User: A leucine juts from one of this target's helices, with nanobody side chains gathered around it. The target is a polymerase nucleotidyl transferase domain-containing protein from Bacteroidales, possibly just one domain of it.

Target sequence: MKQQIINKLRGFFSLQPIEKAWVFGSCSRGEETKDSDIDILVRFDSHARITLFKYAGMVEALSQLLHRKVDLVEEGQLKDFAVSSVDRDKILVYEREA

Starting nanobody: QVQLQESGGGLVQAGGSLRLSCAASGTIESIDYMGWYRQAPGKERELVASISSGGDPEYADSVKGRFTISRDNAKNTVYLQMNSLKPEDTAVYYCAVLARDRGLGGLRGLYWGQGTQVTVSS

Structure prediction before any mutation:
């Protein structure tokens, strides 16, 4: 994962109602190509109301910022070992300061 | 896995009407929002309308008063009634849902349909 990409993500997320964000998938494992999707896991602020417009807007803005397809996934309840796979791979790239 | 099935596109004369449908299926825990985007050739994809699980709609200014979004929560289906169609409404219309996937521990994600063509002739 290039530091330039991490810096862009941090700058973008600082302007959003996001508590934490991680990268996972091929980019977190160093297996990405120049055409690879960027998989991002987020935890939104607990009081944020995230509409479809807001969510899709973030995905589009990130895709334009990074010149890649971005998959944005929000944390859920951990009830499945598929979620455990994401937890193993994920790398923290943004956390809001208290 | 969440899948979306779109229908209802086609060719219509200006001033006419079309009704789009999109059914969501798969391992759905919940669907917070359903909506429609469109993309005309050479333009960016734009949001047309969305509707919350509680039935609260939101519309792009360009379609207010002409388009009506609705959903049937029992069928996980969203509809877009498009009236008074204009040539500038010509685009590929994409269904979008913001849903939590039961098989993935409730991760919430944005899911897209493959798109349906709407062509409005003058």
């Amino acid at each position: 994962m290039k530091q330039q990409i991490i810096n862009k993500l941090r700058g973008f997320f600082s302007l959003q109602p996001i508590e934490k964000a991680w990268v996972f998938g091929s980019c977190s494992r160093g297996e990405e190509t120049k055409d690879s999707d960027i998989d991002i896991l987020v935890r939104f602020d607990s009081h944020a109301r995230i509409t479809l417009f807001k969510y899709a807007g973030m995905v589009e803005a990130l895709s334009q910022l990074l010149h890649r397809k971005v998959d944005l996934v929000e944390e859920g309840q951990l009830k499945d070992f598929a979620v455990s796979s994401v937890d193993r791979d994920k790398i923290l790239v943004y956390e809001r300061e208290a | 896995q969440v899948q979306l099935q779109e229908s209802g596109g086609g060719l219509v004369q200006a001033g006419g009407s079309l009704r789009l449908s999109c059914a969501a299926s798969g391992t759905i825990e919940s669907i917070d929002y359903m909506g429609w985007y469109r993309q005309a050739p050479g333009k960016e994809r734009e949001l047309v309308a969305s509707i919350s699980s509680g039935g609260d709609p939101e519309y792009a200014d360009s379609v207010k008063g002409r388009f009506t979004i609705s959903r049937d929560n029992a069928k996980n289906t969203v509809y877009l009634q498009m009236n008074s169609l204009k040539p500038e409404d010509t685009a590929v219309y994409y269904c979008a849902v913001l849903a939590r996937d039961r098989g993935l521990g409730g991760l919430r994600g944005l899911y897209w349909g493959q798109g349906t063509q709407v062509t409005v002739s003058s």

How do the two fit together?

Model: Every structure and outcome here is a computer prediction, untested by experiment. Nanobody numbering runs sequentially along the chain.

That leucine is the target's L52, on a helix with F53, Y55 and A56. The binder covers this patch with Y33 in CDR1, Y37 and L47 in the framework, S50 and E58 in CDR2, and A96, L98 and L110 in CDR3. CDR3 also reaches a target strand, where the binder's R100 and R108 form salt bridges with E74.

User: What does the substitution G103R do in CDR3?

Model: It is predicted to improve binding, and the variant becomes the current lead. The glycine grazes the target's D80 and A82, while the arginine finds no lasting partner. Elsewhere, binder R100 gains packing on target Q77, while binder S50 and L107 lose target F53 and V83, respectively. These contacts do not clearly explain the gain.

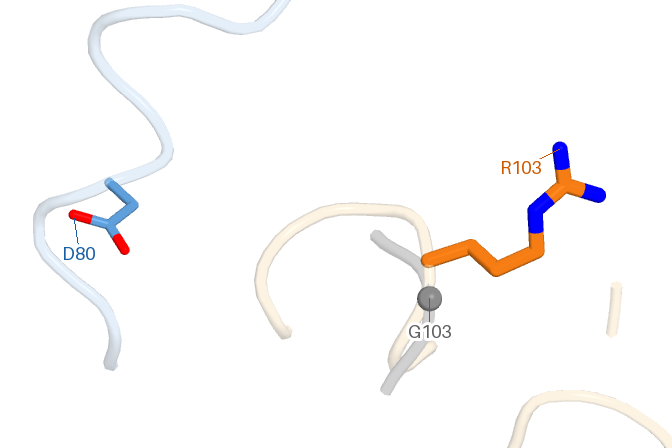
G103R near target D80, with the old side chain gray, the new one orange and target residues blue. Each close-up shows one of several predicted models, with close polar atoms joined by dashes; the text counts only contacts that most of the models share.

User: What about G105D/G109Y, also in CDR3?

Model: This variant is far less likely to bind, by the model. The glycines lie lightly against the target, G105 at G76 and Q77, and G109 at Y55 and L72. With both replaced, no reliable complex emerges. Crowding or altered loop shape could be responsible, but neither substitution is isolated.

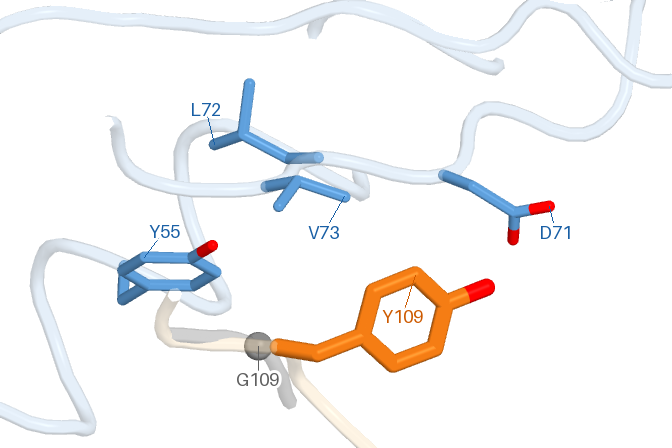
G109Y beside target Y55, D71, L72 and V73.

User: And Y33T/A96F, in CDR1 and CDR3?

Model: The pair is predicted to impair binding severely. Both original residues pack on target L52, and Y33 also covers target T51. The variant cannot be placed confidently. Threonine may leave a gap, or phenylalanine may overfill the alanine's space.

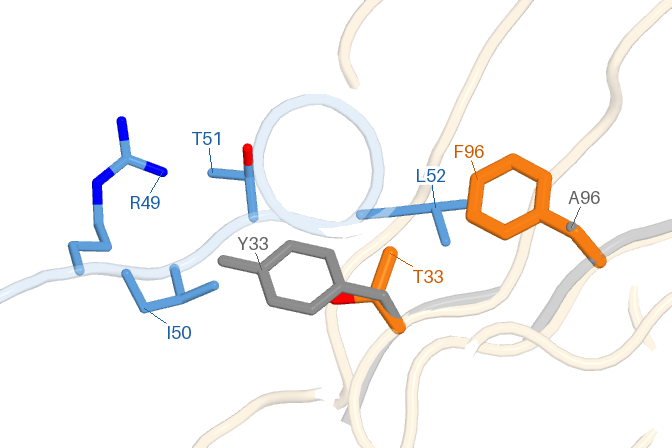
Y33T/A96F laid onto the earlier pose, near target R49, I50, T51 and L52.

User: How does D101N/G109R fare in CDR3?

Model: By the model, it is more likely to bind, so it takes over as the current lead. Binder position 101 has no steady contact either way. R109, however, replaces a glancing touch with a salt bridge to D71 on the target's strand. That charge pairing is a plausible cause, though the substitutions arrive together.

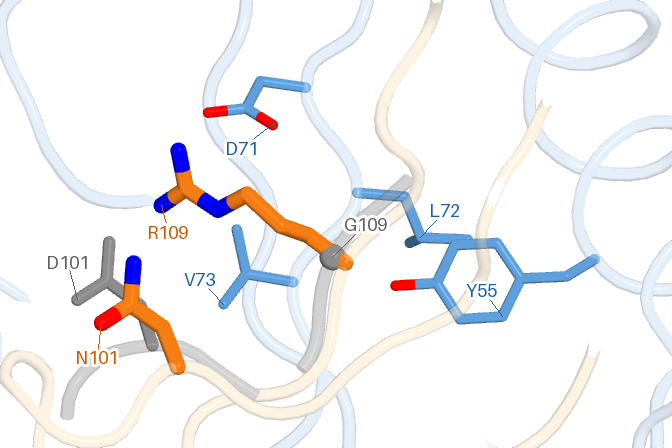
D101N/G109R, with target Y55, D71, L72 and V73.

User: What happens with R108L/L110D, further along that loop?

Model: Binding is predicted to be greatly impaired, with no dependable pose. Binder R108 packs on target E74, pairs with its charge, and makes backbone hydrogen bonds to E74 and Y55. Binder L110 rests on target Y55 and A56. This step removes a charge partner and brings an acid to a hydrophobic patch, and either could be costly.

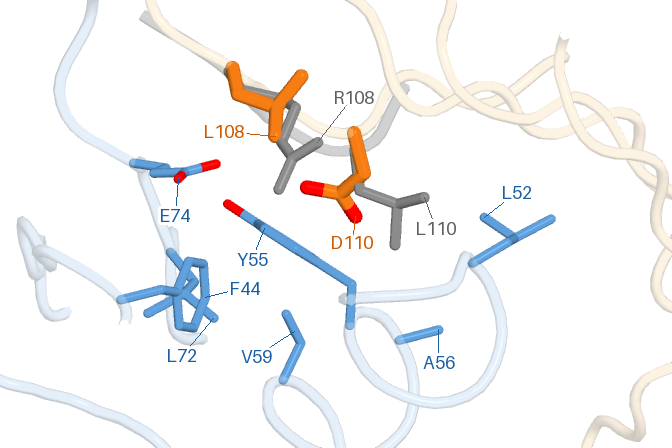
R108L/L110D laid onto the earlier pose, near target L52, Y55, A56 and E74.

User: And G106Q/L110V, in the same stretch?

Model: The variant is less likely to bind, by the model. Q106, like the glycine, only skims the target loop around G76 and Q77. V110 keeps target Y55 but trades A56 for L52. Valine's shorter reach may matter, as may the lost flexibility at 106.

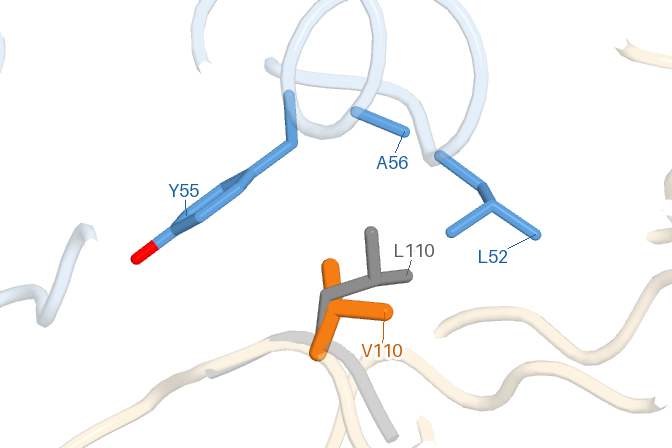
L110V beside target L52, Y55 and A56.

User: What does G105W/R108L do to CDR3?

Model: It is predicted to impair binding sharply and yields no trustworthy complex. Leucine cannot keep R108's salt bridge to target E74, and tryptophan adds bulk where glycine brushes target G76, Q77 and L78. Their shares of the loss are unknown.

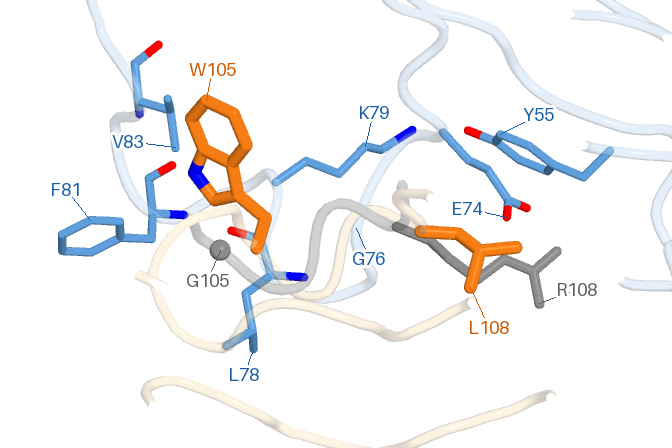
G105W/R108L laid onto the earlier pose, near target Y55, E74, G76 and L78.

User: How about replacing two CDR3 leucines, with L98I/L107M?

Model: The prediction is impaired binding. I98 still packs on target L52 and Y55. M107 keeps target V73 and E75 and extends to L41 and V86, but binder R100 loses a hydrogen bond to the backbone of target E75. Touching more residues need not mean a better fit.

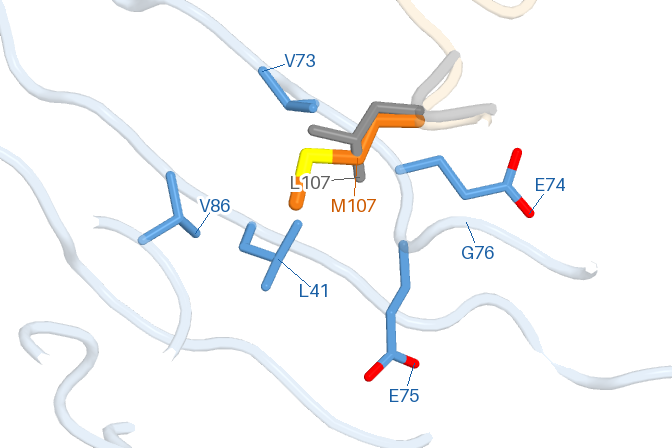
L107M among target L41, V73, E75 and V86.

User: What comes of G105I/L107A in that loop?

Model: The model makes it much less likely to bind, and the pose shifts. I105 packs on target F24, L78 and A82 and forms a backbone hydrogen bond with K79. A107 meets target D71 in place of V73 and E75. Binder R108 gains a backbone bond to target L72, and R109 a salt bridge to target D37.

Meanwhile, binder Y33 loses target T51, and Y37 and S50 lose target L52. The new loop contacts seem not to repay the weakened hold on the helix.

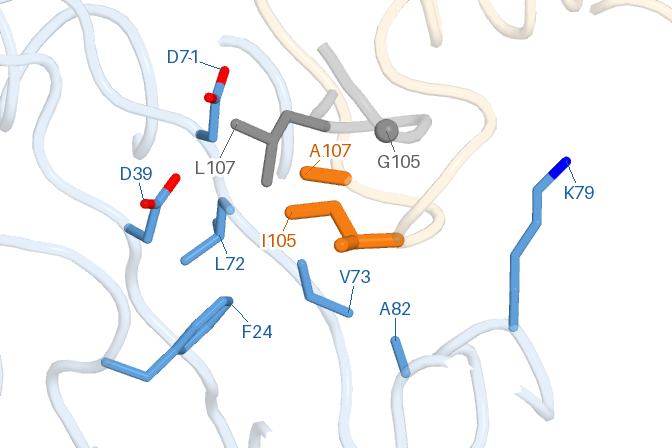
G105I/L107A, with the old binder laid onto the new pose, near target F24, D71, K79 and A82.

User: And Y33V/R108I, spanning CDR1 and CDR3?

Model: A large impairment of binding is predicted, without a confident placement. Valine lacks the ring that covers target T51 and L52, and isoleucine offers target E74 no charge. Either loss might suffice.

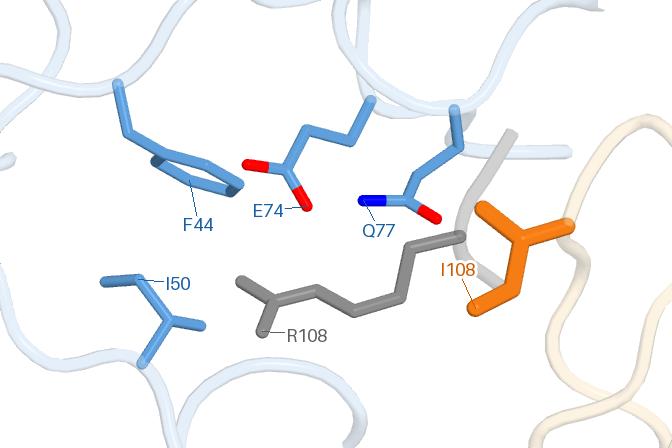
R108I near target F44, I50, E74 and Q77.

User: What about G106D/R108F, both in CDR3?

Model: This design is far less likely to bind, by the model, and has no reliable pose. Phenylalanine cannot form the salt bridge to target E74, while aspartate adds negative charge where glycine skims target E75. Both plausibly suit this acidic stretch poorly.

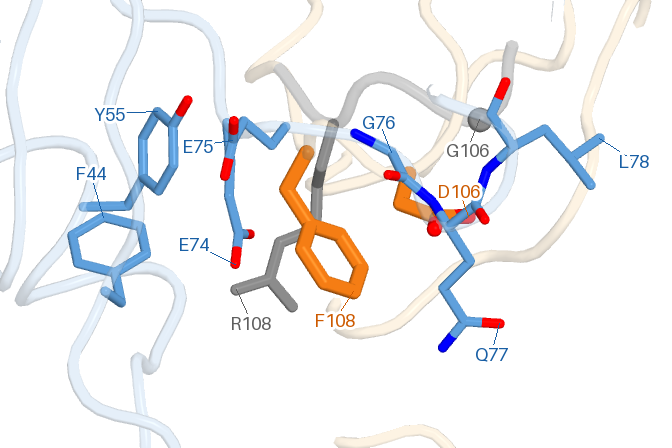
G106D/R108F laid onto the earlier pose, near target E74, E75, G76 and Q77.

User: What does Y33L do alone in CDR1?

Model: It is predicted to impair binding severely, leaving no convincing complex. Here one substitution accounts for the result. Hydrophobicity alone appears insufficient against target T51 and L52, so tyrosine's flat ring, reach or hydroxyl probably matters.

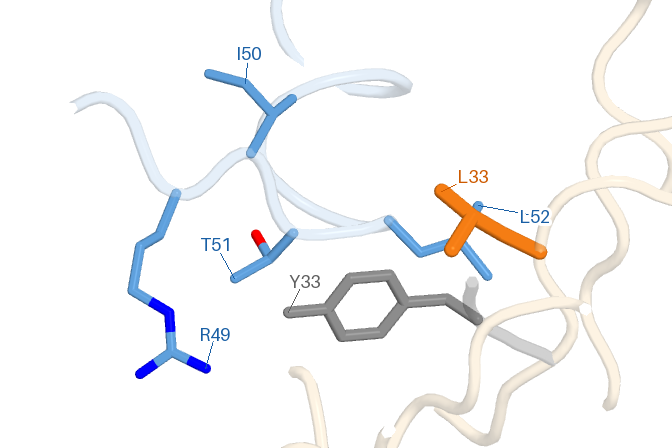
Y33L beside target R49, I50, T51 and L52.

User: How does N101D/R109K compare in CDR3?

Model: Predicted binding is essentially unchanged, and the current lead stays. Binder position 101 still has no steady partner, and K109 keeps the salt bridge to target D71. This suggests that positive charge at 109 matters more than which basic residue supplies it.

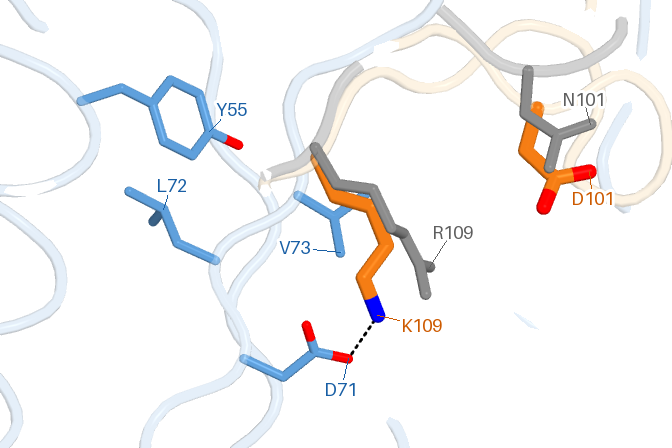
N101D/R109K, with target Y55, D71, L72 and V73.

User: What about E29L/R103G, in CDR1 and CDR3?

Model: It is more likely to bind, by the model, and becomes the current lead. Binder E29 has no steady contact, whereas L29 packs on target L78, a natural hydrophobic pairing. Position 103 returns to glycine and remains without a lasting partner. The new packing may explain the gain, but it is not tested separately.

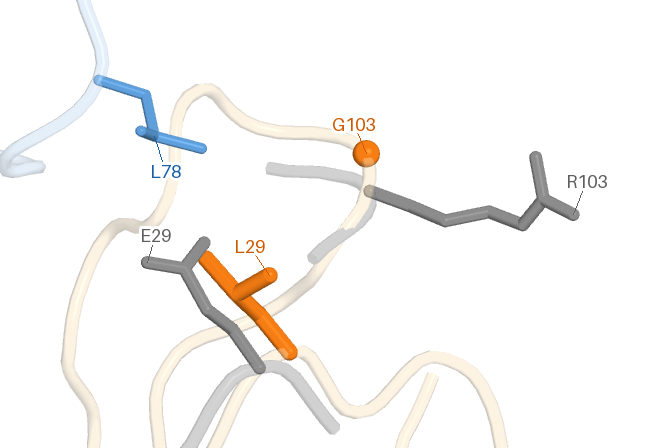
E29L/R103G, with target L78.

User: And Y33R/L110F, again in those two loops?

Model: Together they are predicted to impair binding greatly, and no dependable pose remains. In the current lead, Y33 hydrogen-bonds to target R49 besides covering T51 and L52. An arginine there could repel R49, while phenylalanine at 110 could crowd target Y55 and A56.

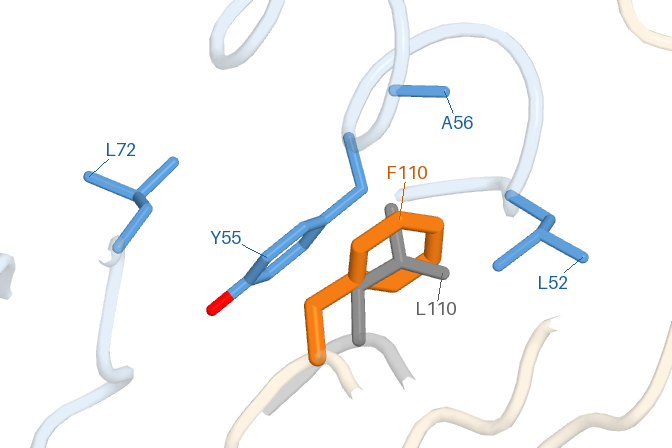
L110F beside target L52, Y55, A56 and L72.

User: What does L98I do by itself in CDR3?

Model: By the model, it makes the nanobody less likely to bind. I98 keeps the leucine's contact with target Y55 and adds L52, but binder L29 loses target L78. Branching closer to the backbone may nudge the neighboring loops. This could also contribute to the earlier L98I/L107M result.

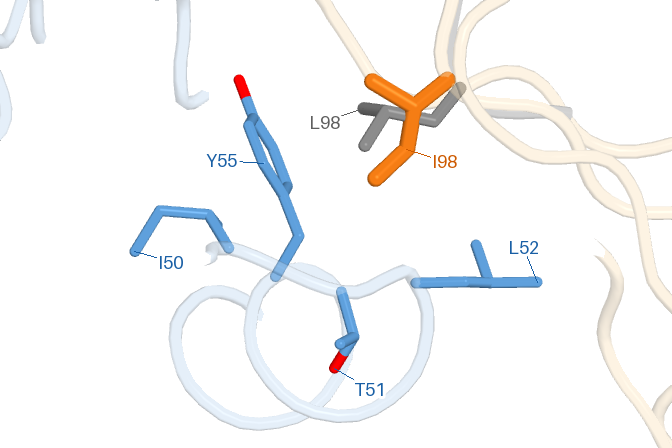
L98I near target I50, T51, L52 and Y55.

User: And L110Y, in the same loop?

Model: Predicted binding is heavily impaired. Y110 keeps target Y55 and A56 and reaches L52. Binder S50 and E58 gain target F53, and R109 gains target V73, but binder Y37 and A96 both lose target L52. The larger ring seems to disturb the close fit around that leucine.

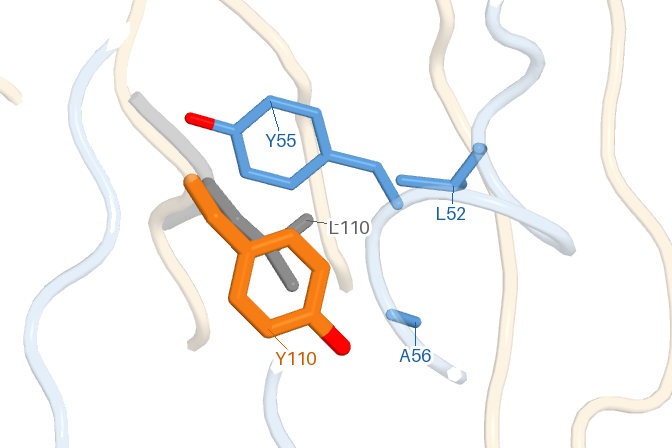
L110Y against target L52, Y55 and A56.

User: What happens with A96V/R100E in CDR3?

Model: The pair is predicted to impair binding. V96 only grazes target L52, where alanine packs. E100 packs on target Q77 and hydrogen-bonds to its backbone, but gives up the E74 salt bridge and the bond to E75's backbone.

Binder L47 gains target L52, and S50 and E58 gain target F53. However, binder Y37 loses target L52, and the backbone bonds from G105 to target L78 and R108 to target Y55 disappear. Charge reversal and extra bulk could each contribute.

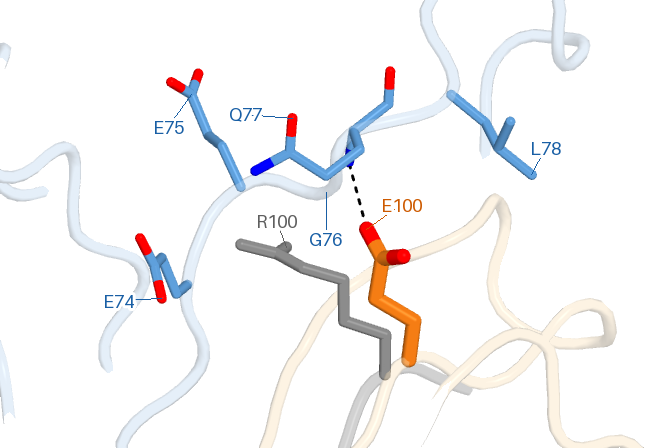
R100E beside target E74, E75, G76, Q77 and L78.

User: Which design is best overall?

Model: The one carrying E29L/D101N/G109R, with position 103 back at glycine. Its modelled interface is confident, and it is far more likely to bind than the starting nanobody, by the model.

Final sequence: QVQLQESGGGLVQAGGSLRLSCAASGTILSIDYMGWYRQAPGKERELVASISSGGDPEYADSVKGRFTISRDNAKNTVYLQMNSLKPEDTAVYYCAVLARNRGLGGLRRLYWGQGTQVTVSS

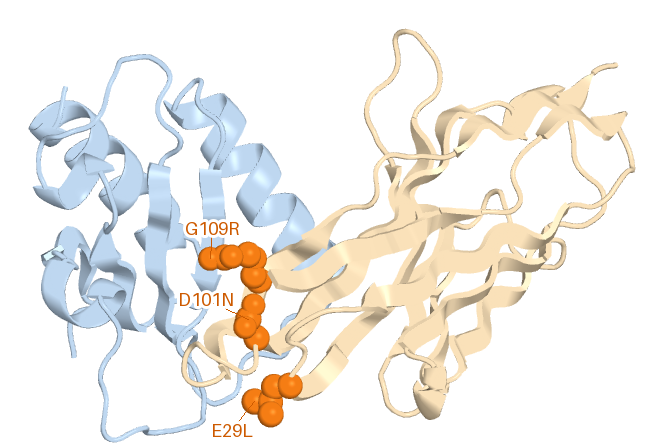
The final complex, with the target pale blue, the binder pale orange and side chains differing from the start as orange spheres.

User: So what does this target want from a binder?

Model: The predictions favor a close fit over its helix. Binder Y33, Y37, S50 and A96 surround target L52, binder L47 covers target F53, and binder L98 and L110 rest on target Y55. Tyrosine at 33 and leucine at 98 and 110 each beat a single replacement, and both variants enlarging A96 fare worse, although alongside other substitutions.

Along the target's acidic strand, they favor positive charge: arginines at binder 100 and 108 for E74, and arginine or lysine at 109 for D71. Every variant lacking R108 fares far worse, though none changes it alone. Nearby, they favor leucine at 29 against target L78, leucine at 107 against target V73 and E75, and glycines at 105 and 106, also on evidence from paired substitutions.

They disfavor aliphatic residues at 33, aromatic bulk at 110, acids facing the acidic stretch, and extra contacts gained at the expense of the packing around target L52.